# Mutating a nanobody against a Terrabacteria DNA-binding protein

The target was a DNA-binding protein from the Terrabacteria group.

Target sequence: MEQQGKPGKEWLETLLKLMGLPAEVKLDYRSNGLSDSDECWLIINDNQLKPEQIALLLGNGGEGLDAIQYLANTLINLSVDSSEQQGFTVELCGYRLKRQEELKIWVQQIAQQVRQTGREIEMSSLSSAERRQIHSFLQDSPDLETESRGQEPDRRLVIKPR

Starting nanobody, numbered sequentially along its chain: QVQLVESGGGSVQAGGSLRLSCAASGSTFGIYAMGWYRQAPGKQRELVAAISRDGSEAYADFVKGRFTISRDNAKNTVYLQMNSLKPEDTAVYYCKALDILDLLRGITVDYWGQGTQVTVSS

The two are predicted to dock like this:
């Protein structure tokens, strides 16, 4: 249900104002298709923030955004029955969505090098999740092929011409 | 704007080693990926090695374990240790960076250094 979205938006806008980083927050409900309740996304409008303010909110590796999200999930729900509690995701600049997009863009640049040179490129120090994501990004590329080589923890991903 | 400064190039005999450095400045939020490309006379610029801020690495096939990329995120600096150098490694080596804030805003701008010459004598 959407009952806690407006209180969540107001709470976050108040927090940002108190932090000296005022910005509007947009509500966005995202359904996973499996549940009675939708995910409630609190999206901070980055148009009103300077780059250094964005960096401050995100923190190292998104730690700042994660902390705000933890507070949102903890504090907004304090006066709400357990059956009516709402999960919140706090977002800025598409950070959570675009973390996968960062890898995708980088992989596309690597793939273009494979296309240009005709030679394979080997990627290492990837998690198993990252290898799956890269396979997925490139599976619809008819001119490229991806192959995992080796064994954990040294398992590598190779991008090569098909 | 992001600025990249390479150093560590020079001349070396075949079988020798060099260590290239590239320092980035002007990034407010930091650099997602940094890497090295090379361009020999008459050839296209090609990837040598790259590394993300999460430590994921990419290597061209001609490296064959001879080069190792590493990164100091606090200094926004990338290093390329080049061992067992061959005359065919002779090229201008360019540093490249992908800026995090540009990527988060959907802007795909590549930042390049001015290049550093590596010459390997047989």
């Amino acid at each position: 249900m959407e009952q806690q979205g407006k209180p969540g938006k107001e709470w976050l806008e108040t927090l940002l104002k108190l932090m000296g980083l005022p910005a509007e927050v947009k509500l966005d409900y995202r359904s996973n298709g499996l549940s009675d309740s939708d995910e409630c996304w609190l999206i901070i409008n980055d148009n009103q923030l300077k780059p250094e303010q964005i960096a401050l909110l995100l923190g190292n590796g998104g730690e700042g955004l994660d902390a705000i999200q933890y507070l949102a999930n903890t504090l907004i729900n304090l006066s709400v029955d357990s059956s009516e509690q709402q999960g919140f995701t706090v977002e800025l600049c598409g950070y959570r969505l675009k973390r996968q997009e960062e890898l995708k863009i980088w992989v596309q640049q690597i793939a273009q090098q494979v296309r240009q040179t005709g030679r394979e490129i080997e990627m290492s120090s990837l998690s198993s999740a990252e290898r799956r994501q890269i396979h997925s990004f490139l599976q619809d590329s008819p001119d490229l092929e991806t192959e995992s080589r080796g064994q954990e923890p040294d398992r590598r991903l190779v991008i090569k011409p098909r | 704007q992001v600025q990249l400064v390479e150093s560590g190039g020079g001349s070396v005999q075949a079988g020798g080693s060099l260590r290239l450095s590239c320092a980035a400045s002007g990034s407010t939020f930091g650099i997602y990926a940094m890497g090295w490309y090379r361009q020999a006379p008459g050839k296209q610029r090609e990837l040598v090695a790259a590394i993300s801020r999460d430590g994921s690495e990419a290597y061209a096939d001609f490296v064959k374990g001879r080069f190792t990329i590493s990164r100091d995120n606090a200094k926004n600096t990338v290093y390329l240790q080049m061992n067992s150098l061959k005359p065919e490694d002779t090229a201008v080596y360019y540093c490249k960076a992908l800026d995090i804030l540009d990527l988060l805003r959907g802007i795909t701008v590549d930042y390049w250094g001015q290049g550093t010459q590596v010459t390997v004598s047989s």

Every structure and every change in binding described here was predicted, not measured.

## R53→Y + L98→I

The first candidate, R53→Y + L98→I, was predicted to bind far more weakly than the starting nanobody. In CDR2, R53 had sat near a like charge, target R99, while L98 in CDR3 had rested against target W106 and Q109. The mutant could not be placed reliably on the target, so there were no new contacts to inspect. The starting design remained the current lead.

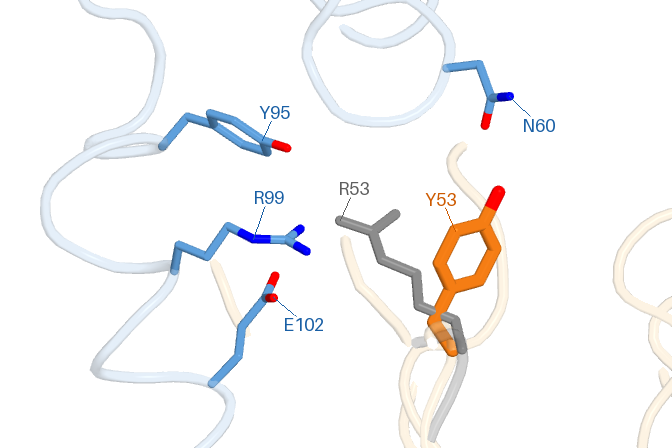
R53→Y overlaid on the earlier pose, with the old side chain gray, the new one orange, and target N60, Y95, R99 and E102 blue. In every panel, a dashed line is a polar contact in that particular model; the text follows the consensus of the predictions, so the two can differ.

## T28→A + A50→R

With T28→A + A50→R, predicted affinity fell sharply. T28 in CDR1 had only grazed target P51 and A55, whereas A50 in CDR2 had lay-flat contact with target W106. No dependable binding arrangement emerged. A long, charged arginine may not have fitted where a methyl group met the tryptophan, although neither mutation was tested alone.

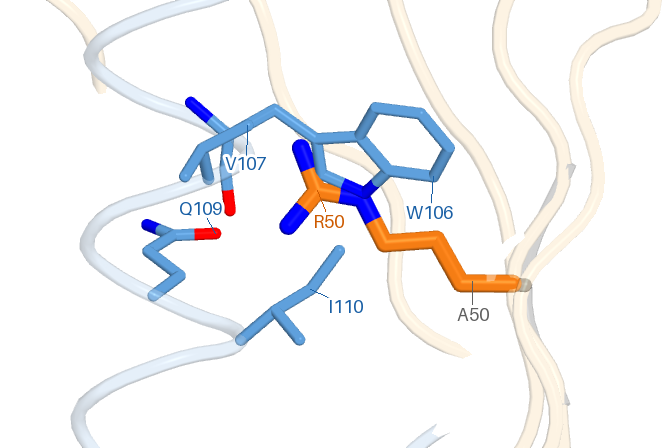
A50→R overlaid on the earlier pose, beside target W106, Q109 and I110.

## I51→F + L98→S

I51→F + L98→S was strongly disfavored by the calculation. I51 in CDR2 had made only glancing contact with target W106, while the binder's L98 had lain against both W106 and Q109. Serine would offer that ring much less nonpolar surface, and phenylalanine might disturb CDR2. Without a trustworthy model of the complex, both explanations stayed open.

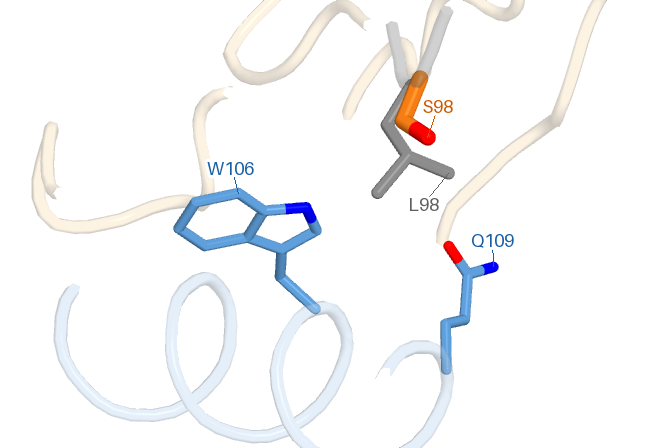
L98→S overlaid on the earlier pose, beside target W106 and Q109.

## E57→I

E57→I left predicted binding about the same and was not kept. With either side chain, this CDR2 position formed a backbone-to-backbone hydrogen bond with target S124. Such a bond does not directly involve the side chain, which probably explains why losing a charge mattered so little. Elsewhere, binder L104 lost its backbone hydrogen bond to target K98.

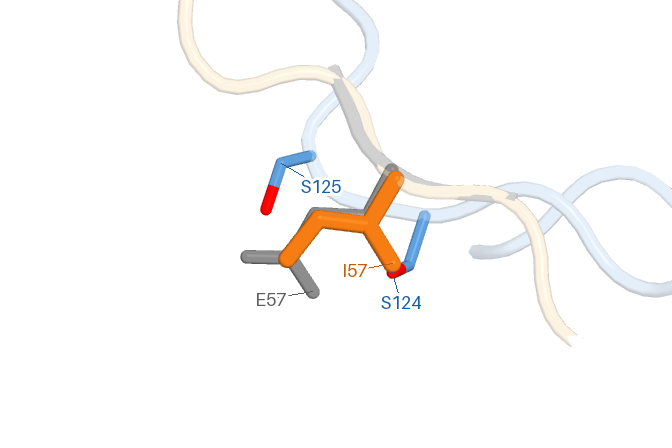
E57→I beside target S124 and S125.

## Y32→H + T108→Q

Predicted affinity was essentially unchanged by Y32→H + T108→Q, so the current lead stood. In CDR1, Y32 had touched target E102 and W106, but the smaller histidine reached only E102. Position 108 in CDR3 made no consistent contact in either form. Binder A58 now met target W106, and binder S56 traded its earlier contacts for a hydrogen bond to that tryptophan, perhaps offsetting the loss.

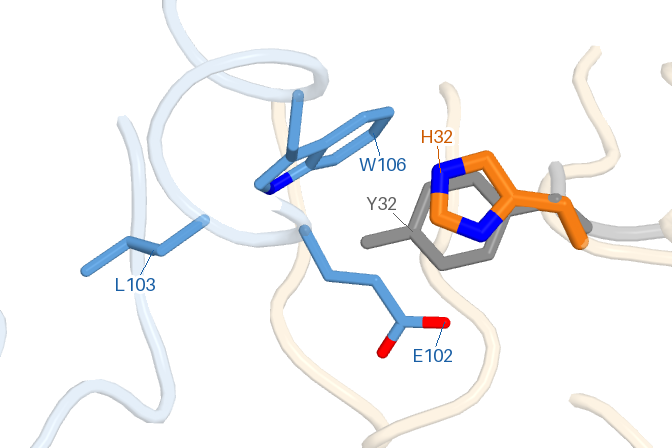
Y32→H beside target E102, L103 and W106.

## R105→G

R105→G was predicted to weaken binding. This CDR3 arginine had merely brushed target L49, P51, I54 and K98, and glycine held no lasting contact. Farther off, binder F29 lost target L58 and binder Q44 lost target Q116, though other contacts formed. The arginine's faint contacts did not readily explain the result; a change in the loop's shape or flexibility was one possibility.

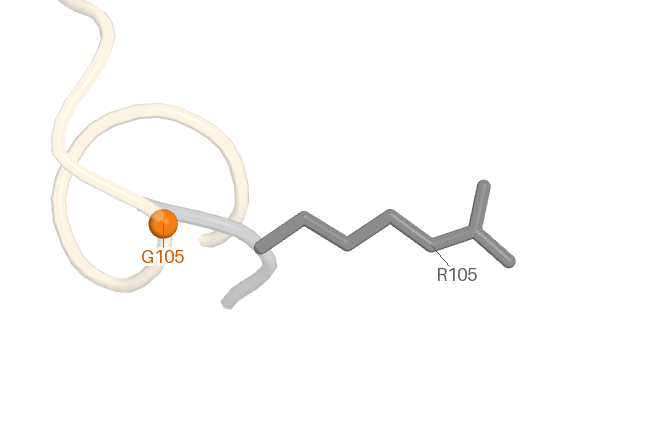
R105→G with the old binder overlaid on the new pose and no target residue near enough to draw.

## S52→Y + T108→I

The candidate carrying S52→Y + T108→I was predicted to bind much more weakly. S52 in CDR2 had nestled against target W106, while T108 in CDR3 had no regular partner. The mutant's placement was too uncertain to interpret. Crowding of the tryptophan by a bulky tyrosine seemed plausible, but a contribution from the isoleucine could not be excluded.

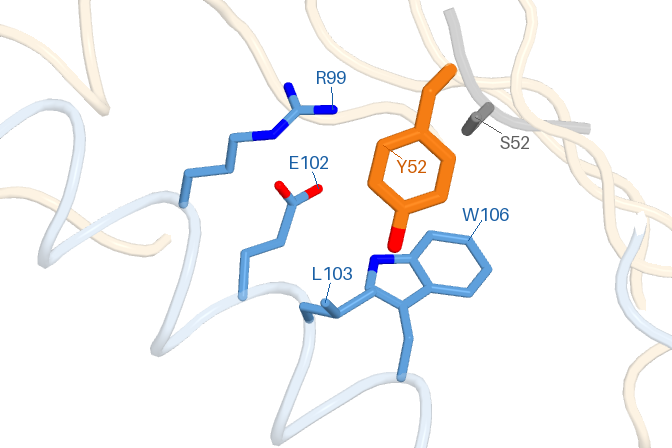
S52→Y beside target R99, E102, L103 and W106.

## F29→L + L98→K

For F29→L + L98→K, predicted affinity fell steeply. F29 in CDR1 had leaned on target A55 and L58, and L98 in CDR3 on target W106 and Q109. No reliable complex was obtained. Lysine may have been costly to bury in leucine's place. This was the third large loss involving binder L98, which was suggestive, though each had come with a second mutation.

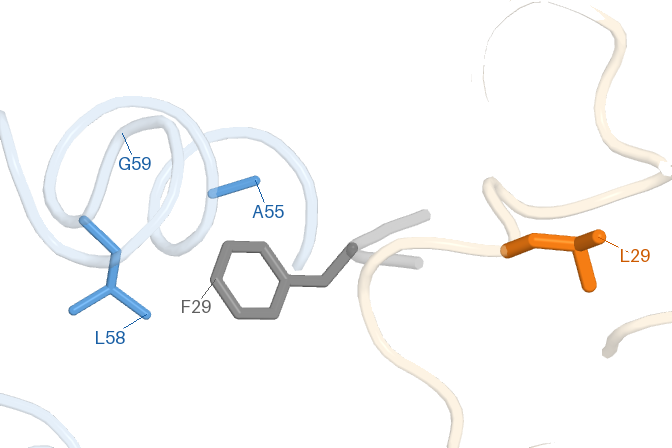
F29→L overlaid on the earlier pose, beside target A55, L58 and G59.

## D54→Q + R105→W

The calculation disfavored D54→Q + R105→W. D54 in CDR2 had formed a salt bridge with target R99 while lying near the like charge of target E130. Glutamine gave up both and hydrogen-bonded to target E102. In CDR3, the new tryptophan settled against target I54. Meanwhile, framework residues Q44 and R45 lost their hydrogen bonds to target Q116. The new contacts apparently did not repay the losses, but the two mutations could not be separated.

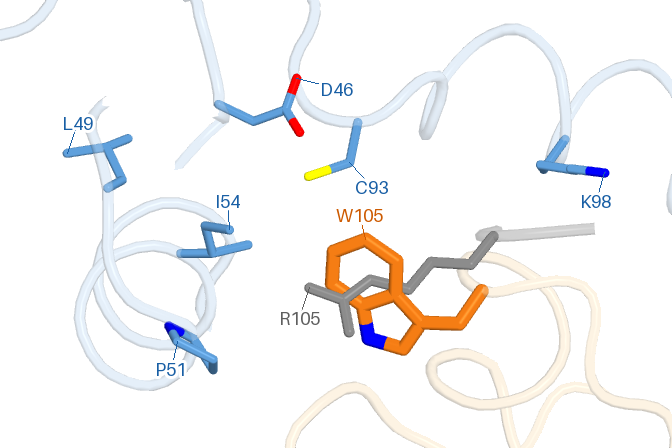
R105→W beside target L49, P51, I54 and K98.

## R53→W

With R53→W, the nanobody was predicted to bind more weakly. Locally the exchange looked reasonable, since a positive CDR2 charge near target R99 gave way to a ring lying against target G61 and R99. However, binder L98 lost target W106, binder L103 lost target I105, and binder F29 exchanged target L58 for E52 and L56. Accommodating the large ring may have cost better packing elsewhere.

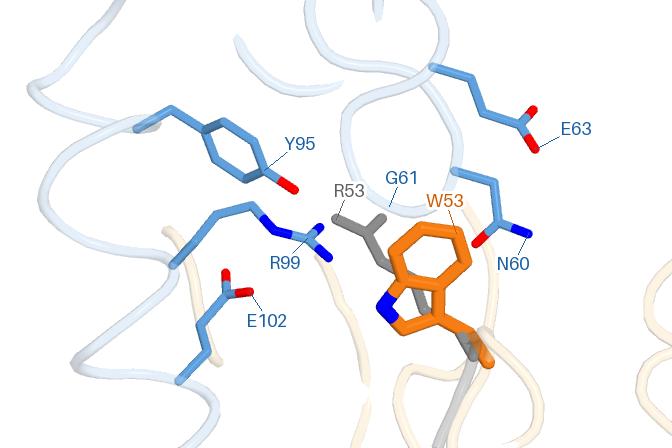
R53→W beside target G61, Y95, R99 and E102.

## A50→V + L101→F

A50→V + L101→F lowered predicted affinity, leaving the starting design as the current lead. In CDR2, valine still touched target W106, as alanine had. In CDR3, phenylalanine lost the leucine's marginal contact with target P51. The whole nanobody shifted, separating its F29 from target A55 and its Q44 from target Q116. Extra bulk at position 50 might have caused the movement, which would fit the earlier arginine result, but neither candidate isolated that position.

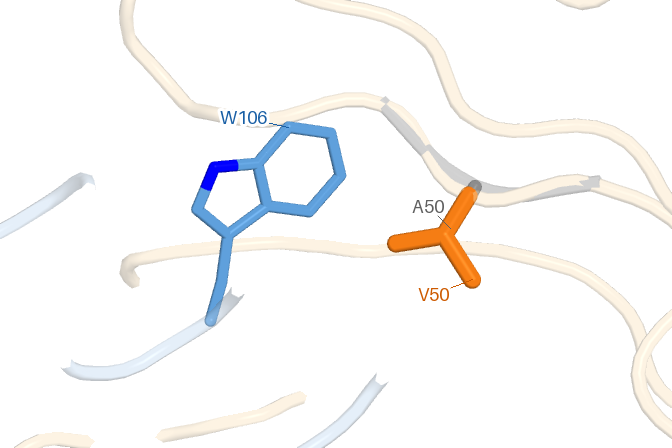
A50→V beside target W106, with the old binder overlaid on the new pose.

## S52→N

S52→N was predicted to strengthen binding, and this candidate became the current lead. Both serine and asparagine lay against target W106, so the contacts alone did not explain the gain. A modestly larger polar side chain may have filled this CDR2 site more snugly, whereas the tyrosine tried earlier may have been too big for it.

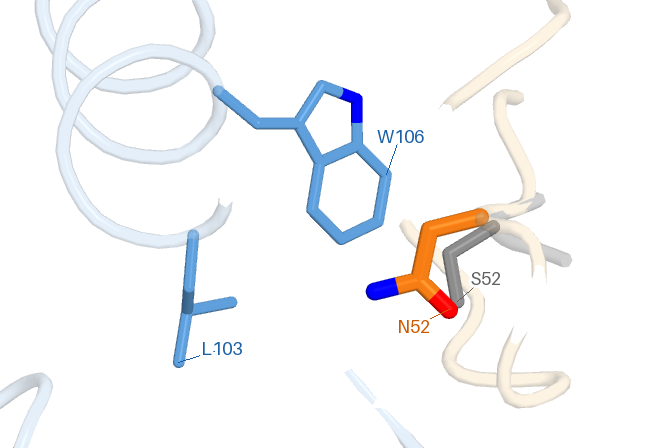
S52→N beside target L103 and W106.

## A58→I + L98→Y

Added to the current lead, A58→I + L98→Y was predicted to weaken binding greatly and was dropped. A58 in CDR2 had been touching target I110, and L98 in CDR3 still met target W106 and Q109. The mutant had no credible modelled fit. Both mutations enlarged side chains already in contact with the same target helix, so either could have caused crowding.

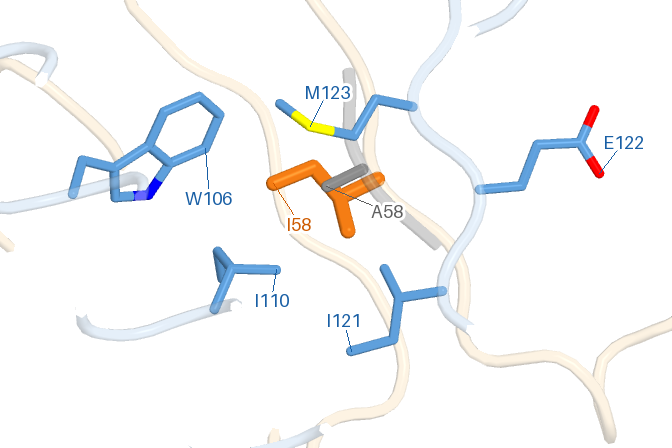
A58→I beside target W106, I110, I121 and M123.

## S56→N + E57→I

Predicted affinity rose with S56→N + E57→I, and both CDR2 mutations joined S52→N in the current lead. Like serine, N56 touched target W106 and hydrogen-bonded to the backbone of target S125. Its longer side chain also reached target L126 and formed a hydrogen bond with target E130, whose carboxylate suits an amide donor.

Binder I57 kept the backbone pairing with target S124 but lost an additional hydrogen bond that glutamate had been making to it. Because E57→I alone had changed little, N56 was the likelier source of the gain, although that earlier comparison lacked S52→N.

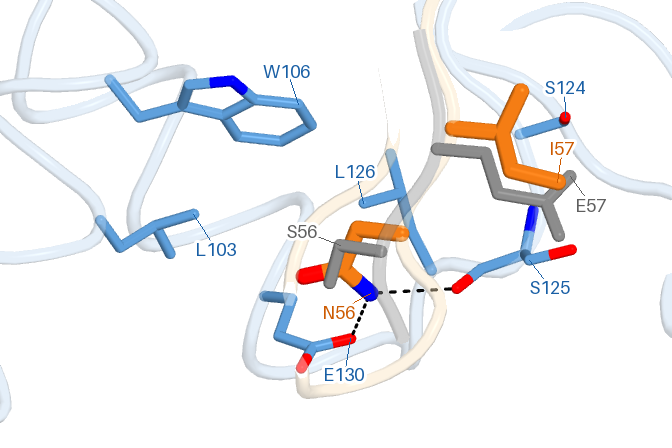
S56→N + E57→I beside target W106, S124, S125, L126 and E130.

## R53→Y

R53→Y, this time alone, made no appreciable difference to predicted binding and was not carried forward. In the current lead, this CDR2 arginine had a salt bridge with target E102 but also sat near the positive target R99. Tyrosine instead hydrogen-bonded to target N60 and rested on target G61, apparently an even trade. That pointed toward L98→I as the problem in the first candidate, with the caveat that CDR2 had since changed.

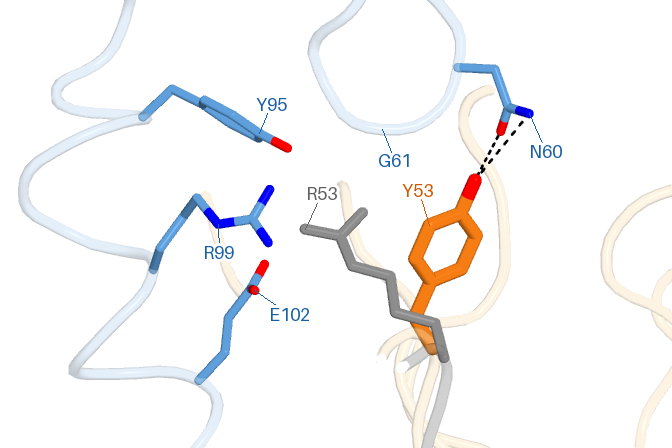
R53→Y beside target N60, G61, R99 and E102.

## F29→S + D54→R

The candidate with F29→S + D54→R was predicted to bind more tightly and became the current lead. In CDR1, serine gave up the phenylalanine's contacts with target A55 and L58. In CDR2, reversing the charge at position 54 turned a likely repulsion from target E130 into a salt bridge. The arginine also hydrogen-bonded to the backbone of target G61 and lay against target R99 despite their shared charge.

Elsewhere, binder R53 was no longer close to target R99, binder A58 gained target W106, and binder I100 gained target E102. The new arginine's contacts offered the more obvious explanation, but neither mutation was tried separately.

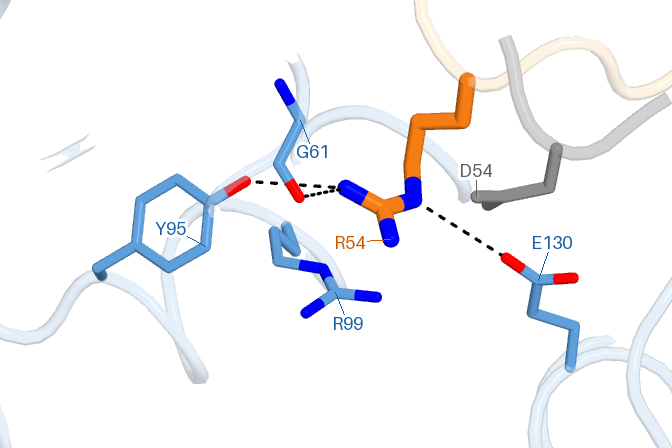
D54→R beside target G61, Y95, R99 and E130.

## A33→Y + L103→D

A33→Y + L103→D was disfavored by the calculation and was not retained. In CDR1, tyrosine preserved alanine's contact with target W106 and added packing and a hydrogen bond with target Q109. In CDR3, leucine had lain along target K98, E101 and E102, charged residues whose nonpolar stems can support such packing. Aspartate lost those contacts and put a negative charge near E102.

Binder L98 also lost target W106, and binder D110 lost its hydrogen bond to target Q109. Repulsion from the aspartate, displacement by the tyrosine, or both could have been responsible.

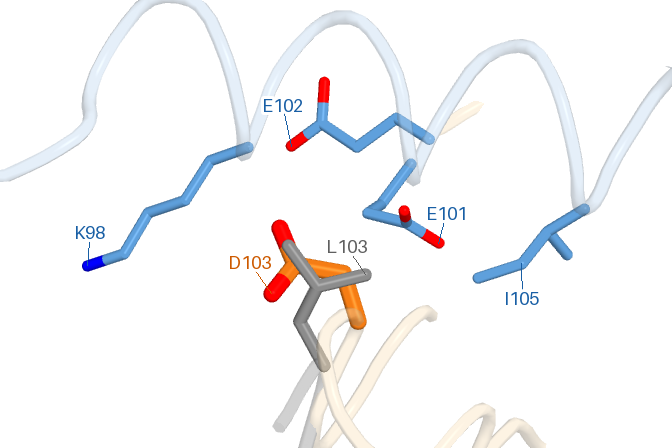
L103→D beside target K98, E101, E102 and I105.

## F29→S + S52→N + D54→R + S56→N + E57→I

The best design carried these five mutations, four of them in CDR2. It was predicted to bind far more tightly than the starting nanobody, and its interface was modelled with confidence.

Final sequence: QVQLVESGGGSVQAGGSLRLSCAASGSTSGIYAMGWYRQAPGKQRELVAAINRRGNIAYADFVKGRFTISRDNAKNTVYLQMNSLKPEDTAVYYCKALDILDLLRGITVDYWGQGTQVTVSS

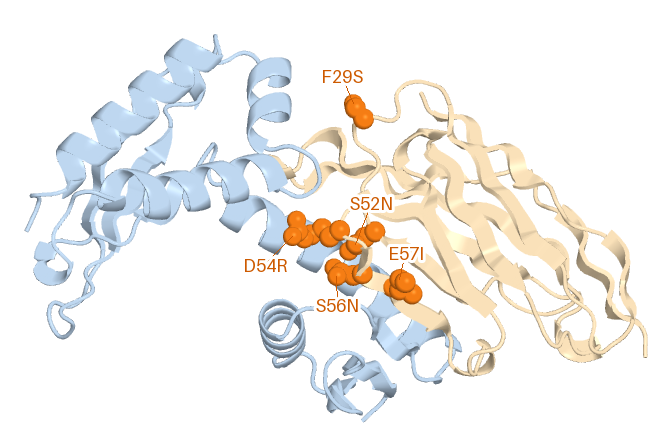
The final complex, with the target pale blue, the binder pale orange and the mutated side chains as orange spheres.

The predictions favored a binder that surrounded target W106, using small side chains at binder positions 33, 50 and 58, asparagines at 52 and 56, leucine at 98 and a ring at 32. Along the same helix, nonpolar binder I100 and L103 covered the area around target E102, while binder K96 and D110 hydrogen-bonded to target Q109. Near target E130, the favored design offered a hydrogen-bond donor at 56 and a positive charge at 54.

Binder positions 57, 59 and 61 paired through their backbones with target S124, E122 and E120, and position 57 accepted either glutamate or isoleucine. Framework Y37 and L47 met target Q113, and framework D61 formed a salt bridge with target R99's more distant fellow arginine, R119, though none of the three was varied.

The predictions argued against tryptophan at binder position 53 and glycine at 105. On the less certain evidence of paired mutations, they also disfavored replacing binder L98, adding bulk at 50 or 58, putting a large ring at 52, and placing an acid at 103 beside target E102.